User: The target is a DUF2283 domain-containing protein from Bacillus.

Target sequence: MKNRITFDKTANFGYIYVFNKKYKYQIKETEELEANELIALDIDRENKIVGLEVFGEEAIYIKNNEISQMYKQIDGSYYFLLVDKPVKSSSIFLGIEFLFENEDYTNFIGYKILDNEKYKKEHLN

Starting nanobody, numbered sequentially along the chain: QLQLVESGGGLVQAGGSMRLSCAASRNISSDRVGWHRQAPGKQRELVAKINGDKTFYADSVKGRFTISRDNTKNTVYLQMNSLKVEDTAVYYCAAFDRGGRGDYWGQGTQVTVSS

In silico complex, binder last:
């Protein structure tokens, strides 16, 4: 998968594109995730999350990640998963459930699409 | 098209205070601006960030460091109090463009905290 996940080694900063290139958007704001402020969310003018900024230790699973397919469908839901680890906590914002390995919302694993109208499948993979 | 220049670093005794400045070449009142630091042999880490009226601080600096912005001078500050030897690092100012494209970094300013 090209250009859906980037990592800047010097800045220790990762970026994840939620949509494929077919979806066109204009970002109106960026908001930190309340549960973990090392993750910031780029939000477009239609209130869709279009990208994730992941800093520091929360980017541990991004650094060397090579994903051949962005989303996998599990039990009828689309998941973006960086690692195959148990989920111990999650936080929901704007139709996406953000998944964490620890109970204190640390060690970002990925996310689950909850709102299929905001995040239509033709724009995901 | 954005240049950032840090200043204010130097040598300071543990327990002391220091203020870093980040001067921008244009208005950055709507930009997300952060201070990062990198100690020798370690990865760069976010220290403090300002986004509109919202601020963020790393746990290691909470209560000791304060980020602020003067939009009339296009300048972001980092006030560092109760400095510790482990605060020794090169401090970088960064402004993050939206959409995961292009970030702007200064050249860095050295802060050395002596015991």
């Amino acid at each position: 998968m090209k250009n859906r996940i980037t990592f800047d080694k010097t800045a220790n900063f990762g970026y994840i594109y939620v949509f494929n290139k077919k979806y066109k958007y204009q970002i109106k704001e960026t908001e930190e995730l309340e549960a973990n402020e090392l993750i910031a969310l780029d939000i477009d003018r239609e209130n869709k999350i279009v990208g994730l900024e992941v800093f520091g230790e929360e980017a541990i699973y991004i650094k060397n990640n090579e994903i051949s397919q962005m989303y996998k469908q599990i039990d009828g839901s689309y998941y973006f998963l960086l690692v195959d680890k148990p989920v111990k906590s999650s936080s929901i914002f704007l139709g996406i459930e953000f998944l964490f390995e620890n109970e204190d919302y640390t060690n970002f694993i990925g996310y689950k699409i909850l709102d299929n109208e905001k995040y239509k499948k033709e724009h995901l993979n | 098209q954005l240049q950032l220049v840090e200043s204010g670093g130097g040598l300071v005794q543990a327990g002391g205070s220091m203020r870093l400045s980040c001067a921008a070449s244009r208005n950055i009142s709507s930009d997300r601006v952060g201070w990062h630091r990198q100690a020798p042999g370690k990865q760069r880490e976010l220290v403090a960030k300002i986004n509109g009226d919202k601020t963020f601080y790393a746990d290691s600096v909470k209560g000791r460091f304060t980020i602020s912005r003067d939009n009339t001078k296009n300048t972001v500050y980092l006030q560092m109090n109760s400095l510790k030897v482990e605060d020794t690092a090169v401090y970088y100012c960064a402004a993050f463009d939206r959409g995961g494209r292009g970030d702007y970094w200064g050249q860095g300013t050295q802060v050395t905290v002596s015991s």

All structures and binding effects here are computational predictions, not experimental measurements.

Binder F56 in CDR2 rests against target E37 and L38, while binder R98 in CDR3 touches target I27 and hydrogen-bonds to the backbone of target K28. Judge the F56W and R98W variant: does binding drop?

Model: Yes, predicted binding drops sharply, and the starting design remains the running best. No reliable binding arrangement emerges, so the new contacts are unknown. Two bulky tryptophans may be hard to accommodate, but their effects cannot be separated.

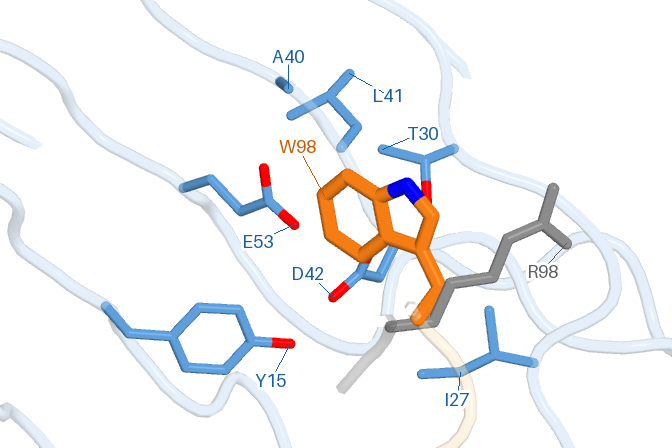
R98W overlaid on the earlier pose, with the old side chain gray, the new one orange, and target residues including I27, T30 and D42 blue. Each close-up shows one of several predicted models, with close polar atoms joined by dashes; only those that persist from model to model count as bonds in the text.

User: Binder G100 in CDR3 only grazes target Y15 and D42. Does G100M, with F56N at the contact with target E37 and L38, make the association less stable?

Model: Yes, the modelled association becomes less stable, and the binder cannot be placed with confidence. Asparagine may cover target L38 less well than an aromatic ring, or methionine may crowd the loop.

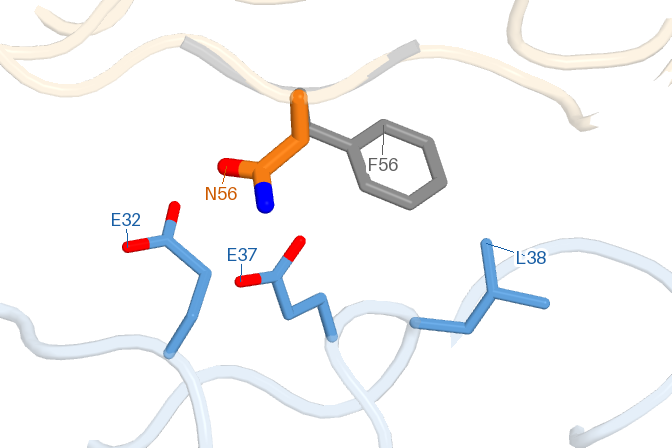
F56N overlaid on the earlier pose, beside target E32, E37 and L38.

User: Binder K49 in CDR2 forms a salt bridge with target E32, and the backbone of binder G99 in CDR3 hydrogen-bonds to target D42. If the running best acquires K49Y and G99V, which way would binding move?

Model: Downward, the predictions say, with no dependable structure to inspect. Tyrosine cannot supply lysine's positive charge, and branched valine restricts a backbone that glycine leaves free, so either could contribute.

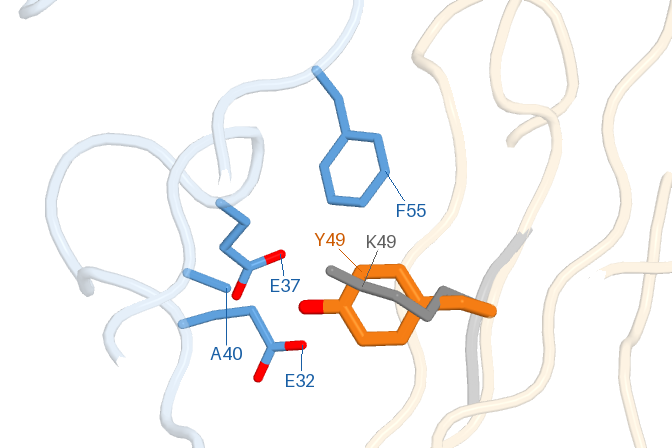
K49Y overlaid on the earlier pose, near target E32, E37 and F55.

User: Binder F96 in CDR3 lies against target F13 and F55, and binder G100 skims target Y15 and D42. Judge the F96Y and G100P variant: does binding drop?

Model: No, predicted binding holds about steady, and the running best is unchanged. Binder Y96 keeps target F55 but loses F13, while binder P100 meets target Y17. A loss at one position may offset a gain at the other.

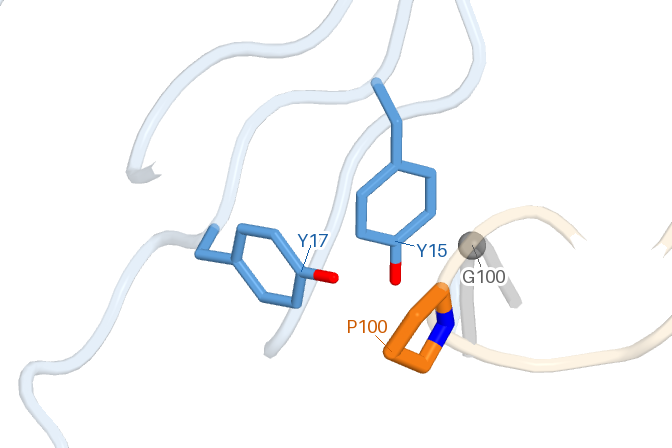
G100P with target Y15 and Y17.

User: Binder R32 in CDR1 touches target T30 and forms a salt bridge with target E53. Does R32I alone make the association less stable?

Model: Yes, it is predicted to be far less stable. The isoleucine's contacts are uncertain, but it cannot form a salt bridge. In this sequence background, the binder probably depends on that positive charge facing an acidic surface.

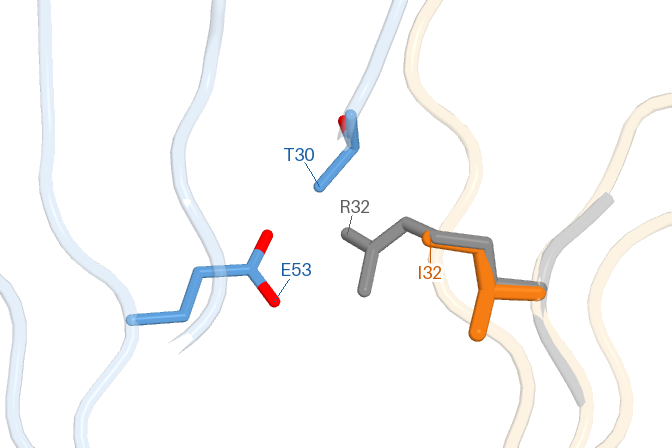
R32I overlaid on the earlier pose, beside target T30 and E53.

User: Binder N51 in CDR2 hydrogen-bonds to the backbone of target T30. Suppose the running best acquires N51Y: where would binding go?

Model: Steeply downward, by prediction, and no convincing complex appears. Asparagine's short amide suits a close approach to the target backbone, which a long tyrosine ring probably cannot reproduce.

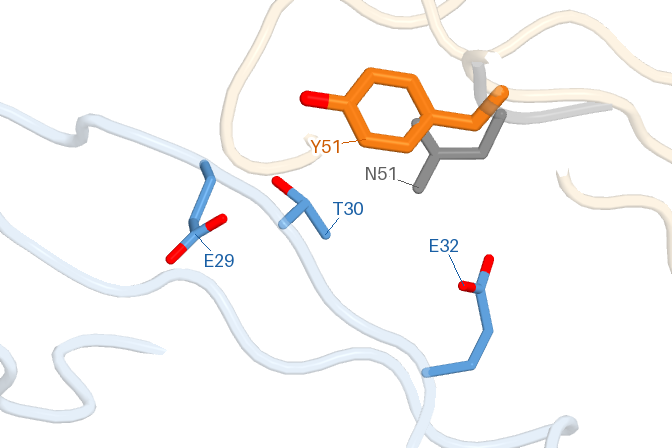
N51Y overlaid on the earlier pose, near target E29, T30 and E32.

User: R32I changes the contact with target T30 and E53, and F56Y changes the ring against target E37 and L38. Judge the pair: does binding drop?

Model: Yes, computed binding falls a long way, leaving the geometry uncertain. R32I alone already causes a large loss in this background, so the result says little about tyrosine at binder position 56, except that it offers no rescue.

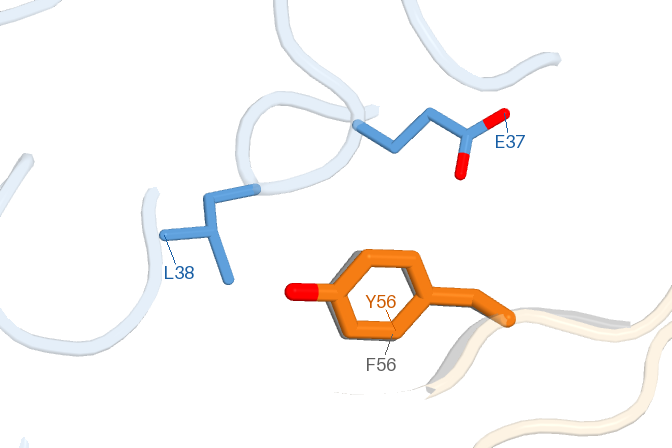
F56Y overlaid on the earlier pose, beside target E37 and L38.

User: Binder N51 and R98 hydrogen-bond to the target backbone at T30 and K28, respectively. Do N51A and R98K make the association less stable?

Model: Yes, much less stable in the predictions, which give no trustworthy placement. Alanine has no amide for hydrogen bonding, and lysine keeps arginine's charge without its full reach. Either change could loosen the hold on that stretch of backbone.

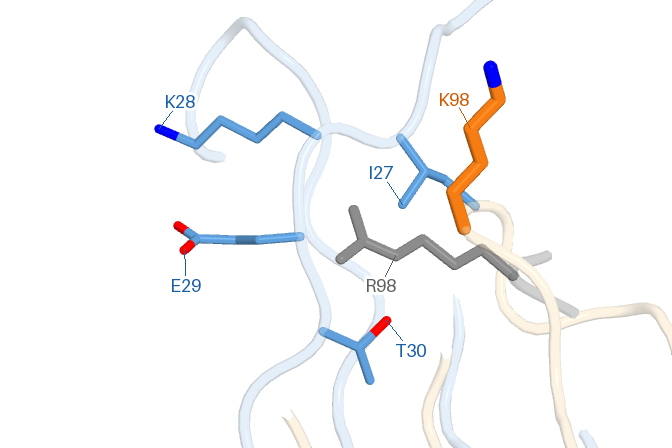
R98K overlaid on the earlier pose, along target I27, K28, E29 and T30.

User: F96Y alters the ring against target F13 and F55, and G100F replaces the glycine brushing target Y15 and D42. If the running best takes both, which way would binding move?

Model: Far downward is the prediction, and the contacts are unresolved. Since F96Y is tolerated alongside G100P, the difference points to binder position 100, where phenylalanine may be too large or may shape the loop differently from proline.

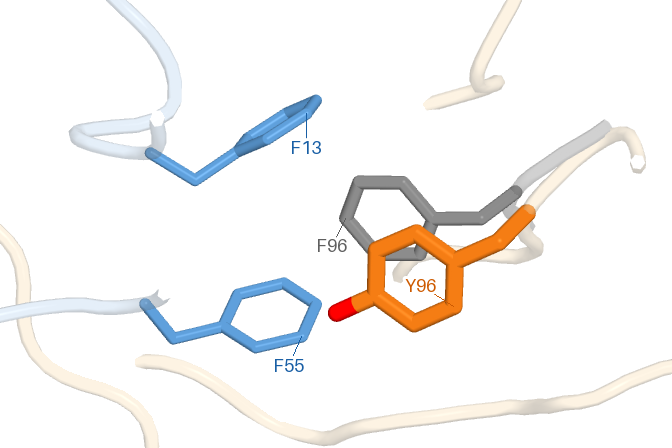
F96Y with target F13 and F55.

User: Binder R98 touches target I27 and bonds to the backbone of target K28. Judge the R98P variant: does binding drop?

Model: No, predicted binding climbs, and this becomes the running best. Binder P98 keeps the contact with target I27 while giving up the hydrogen bond. Its compact nonpolar ring suits an isoleucine neighbour and may hold CDR3 in a useful shape.

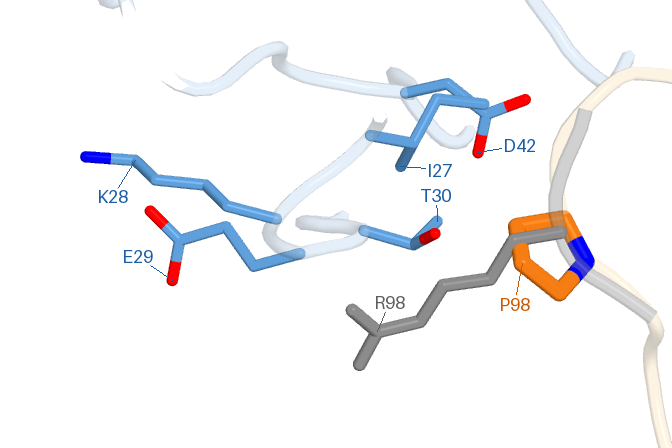
R98P with target residues including I27, K28 and T30.

User: Binder P98 now sits against target I27, next to the backbone bond from binder G99 to target D42. Do P98Y and G99I make the association less stable?

Model: Yes, the expected stability is far lower, with no clear docking arrangement. Proline and glycine both have unusual backbone preferences, so replacing them with larger residues could distort the loop.

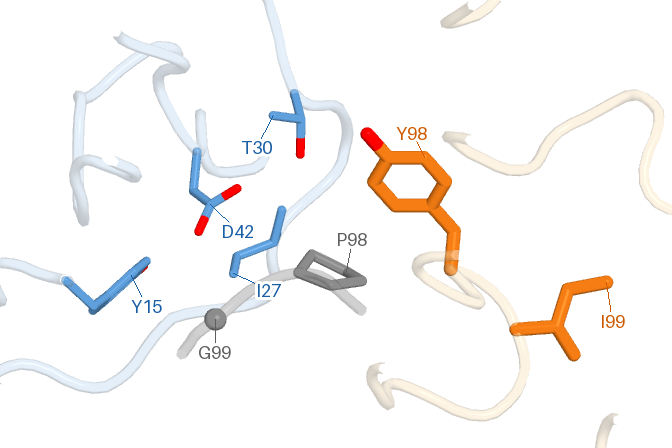
P98Y and G99I overlaid on the earlier pose, near target Y15, I27, T30 and D42.

User: In the running best, binder N51 hydrogen-bonds to both target E32 and the backbone of target T30. Where would binding go with N51R?

Model: Sharply downward, according to the predictions, which cannot position this binder reliably. A positive charge might seem suited to target E32, but arginine and tyrosine both fare badly here. That suggests size and hydrogen-bond geometry matter more than charge.

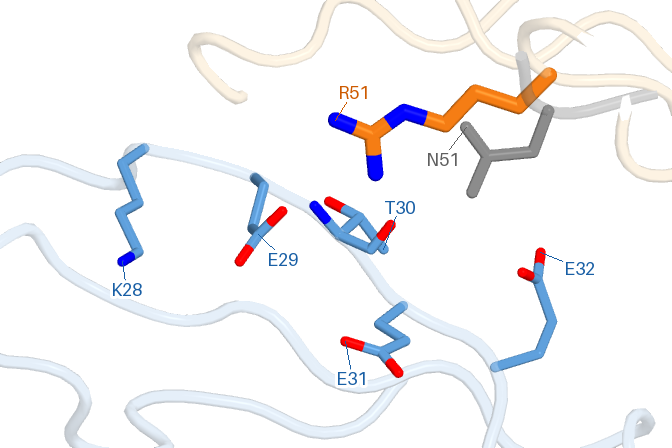
N51R overlaid on the earlier pose, near target T30, E31 and E32.

User: Binder R32 still contacts target T30 and E53, and binder F96 now leans on target F55. Judge the R32I and F96Y variant: does binding drop?

Model: Yes, modelled binding drops heavily, and no credible interface forms. Losing the positive charge may again be costly, even with binder P98 present, though the added hydroxyl could also contribute.

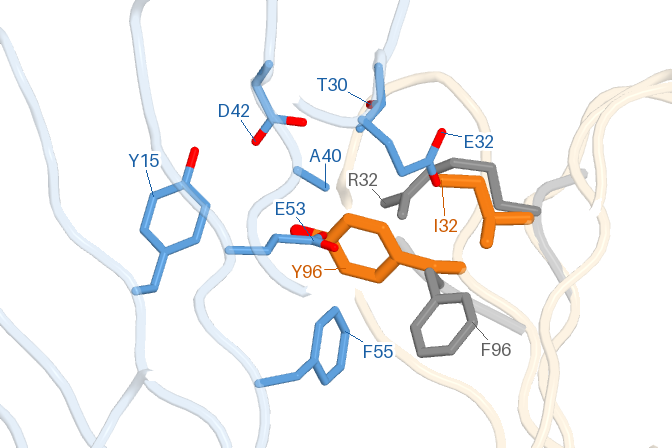
R32I and F96Y overlaid on the earlier pose, near target T30, D42, E53 and F55.

User: R32K keeps a positive charge at the position touching target T30 and E53, while P98Q replaces the proline against target I27. Does the pair make the association less stable?

Model: Yes, the computed association is far less stable, and its geometry is unclear. Keeping the charge is not enough in this pair. Lysine may miss arginine's contacts, or glutamine may relax a loop that proline holds in place.

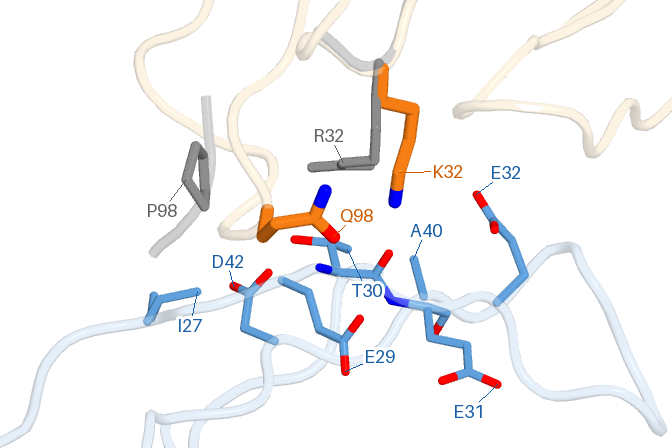
R32K and P98Q overlaid on the earlier pose, near target I27, T30, E32 and D42.

User: Binder F96 rests on target F55, and its neighbour D97 makes only glancing contact with target E53. If the running best acquires F96M and D97K, which way would binding move?

Model: Upward, by prediction, and both mutations carry forward. Binder M96 still meets target F55, and binder K97 still only grazes target E53, so the contacts do not explain the gain. Swapping a negative charge for a positive one near an acidic surface plausibly helps, but neither mutation is tested alone.

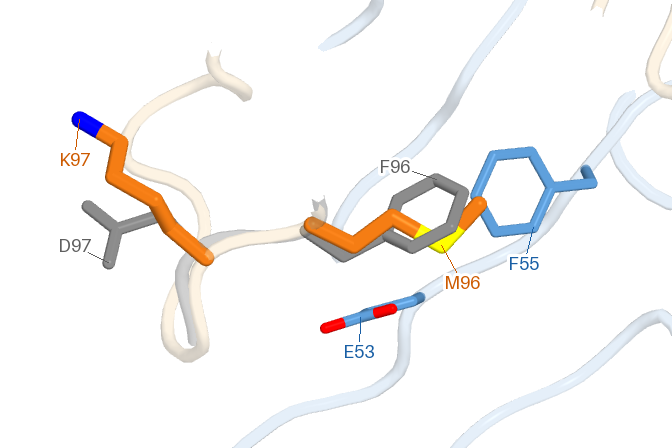
F96M and D97K with target E53 and F55.

User: Binder R32 retains target T30 and the salt bridge to E53, while binder M96 touches target F55. Judge the R32I and M96F variant: does binding drop?

Model: No, predicted binding climbs greatly, making this the running best. Binder I32 lies against target F55, and binder F96 reaches both target F13 and F55. Binder K49 trades its packing against target E32 for contact with target F55 and a hydrogen bond to the backbone of target E37. Binder N51 settles against target E32, while binder Q43 and R44 lose their contacts with target N12.

A nonpolar cluster seems to close around target F55. Every earlier R32I variant has aspartate at binder position 97, so K97 may now supply the charge that makes arginine dispensable. That remains an inference, and this step does not separate R32I from M96F.

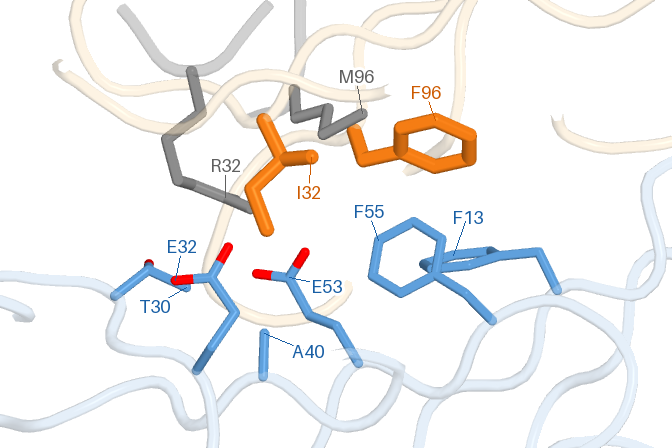
R32I and M96F with target residues including F13, T30, E53 and F55.

User: With binder F96 back against target F13 and F55, does F96Y alone make the association less stable?

Model: Yes, far less stable in the model. Binder Y96 leaves the aromatic pair for target T30, D42 and E53, hydrogen-bonding to D42. Binder I32 and K49 lose target F55, binder N51 loses its bond to target T30, and binder D103 comes near the like charge of target E53.

The hydroxyl probably draws the ring toward polar partners at the cluster's expense. Its earlier tolerance alongside G100P suggests that the cost depends on the surrounding sequence.

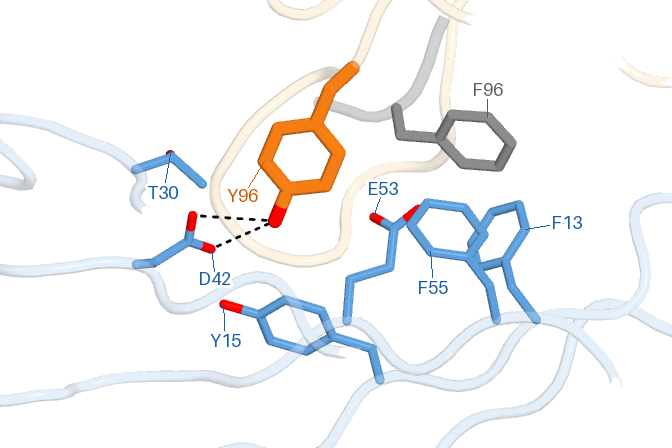
F96Y with target residues including F13, T30, D42, E53 and F55.

User: Binder F56 contacts target E37 and L38, and binder F96 spans target F13 and F55. Suppose the running best acquires F56Y and F96L: where would binding go?

Model: A long way down, the predictions indicate. Binder Y56 keeps only target L38, and binder L96 touches target E53 and F55 but misses F13. Binder I32 and K49 again lose target F55, binder N51 loses its bond to target T30, and binder D103 approaches target E53. New hydrogen bonds from binder Q43 and R44 to target K63 and N12, respectively, do not compensate.

The resemblance to F96Y suggests disruption around binder position 96, although the two mutations are not separated.

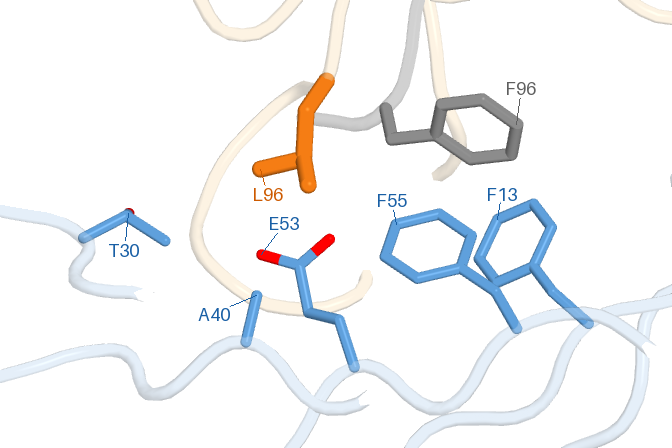
F96L with target residues including F13, E53 and F55.

User: Binder D103 in CDR3 lies against target F13 and the similarly charged D8. Judge D103I together with F56Y, at the contact with target E37 and L38: does binding drop?

Model: No, computed binding rises, and both mutations join the running best. Binder Y56 keeps target E37 and L38, and binder I103 keeps target D8 and F13. Binder L46, F96 and W105 gain contacts with target F55, A11 and T10, respectively.

Isoleucine plausibly relieves repulsion from target D8 and offers target F13 a nonpolar partner, but the tyrosine's share of the gain is unknown.

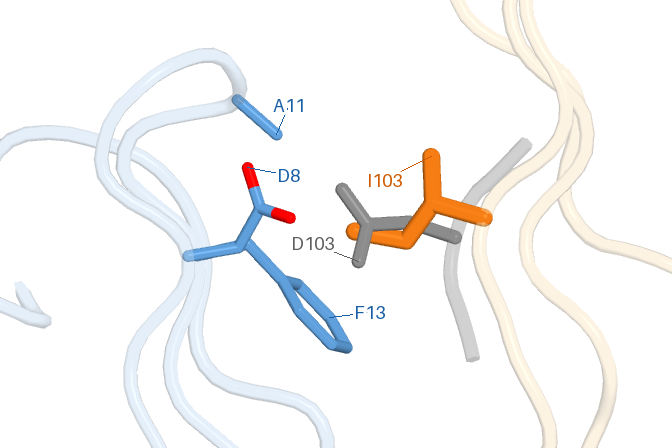
D103I with target D8, A11 and F13.

User: Which design ranks highest overall?

Model: The one carrying R32I, F56Y, D97K, R98P and D103I: QLQLVESGGGLVQAGGSMRLSCAASRNISSDIVGWHRQAPGKQRELVAKINGDKTYYADSVKGRFTISRDNTKNTVYLQMNSLKVEDTAVYYCAAFKPGGRGIYWGQGTQVTVSS

Its predicted binding is far better than that of the starting design, and its interface is modelled with confidence.

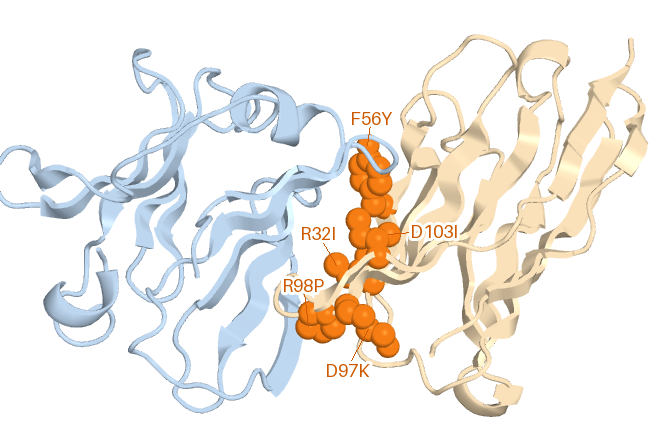
The whole final complex, with the target pale blue, the binder pale orange and side chains that differ from the start as orange spheres.

User: What does this target want from a binder?

Model: The predictions favor nonpolar cover for target F13 and F55, with phenylalanine at binder position 96 supported by binder I32, L46 and I103. Around that core, they favor phenylalanine or tyrosine at binder position 56 against target E37 and L38, and proline at binder position 98 against target I27. Binder W105 covers target T10 and A11.

The favored polar contacts come from binder K49, which pairs with target E32, and the short amide of binder N51, which bonds to target E32 and the T30 backbone. Binder glycines 99 and 100 offer backbone hydrogen bonds to target D42 and Y17. The higher-ranked designs also shed CDR3 aspartates near this acidic surface.

The predictions argue against long side chains at binder position 51, tyrosine at 96 once the nonpolar cluster has formed, and removing binder R32 while D97 remains. Larger side chains at binder positions 99 and 100, apart from proline at 100, also look unfavorable, as does leucine at 96, though that evidence comes only from paired mutations.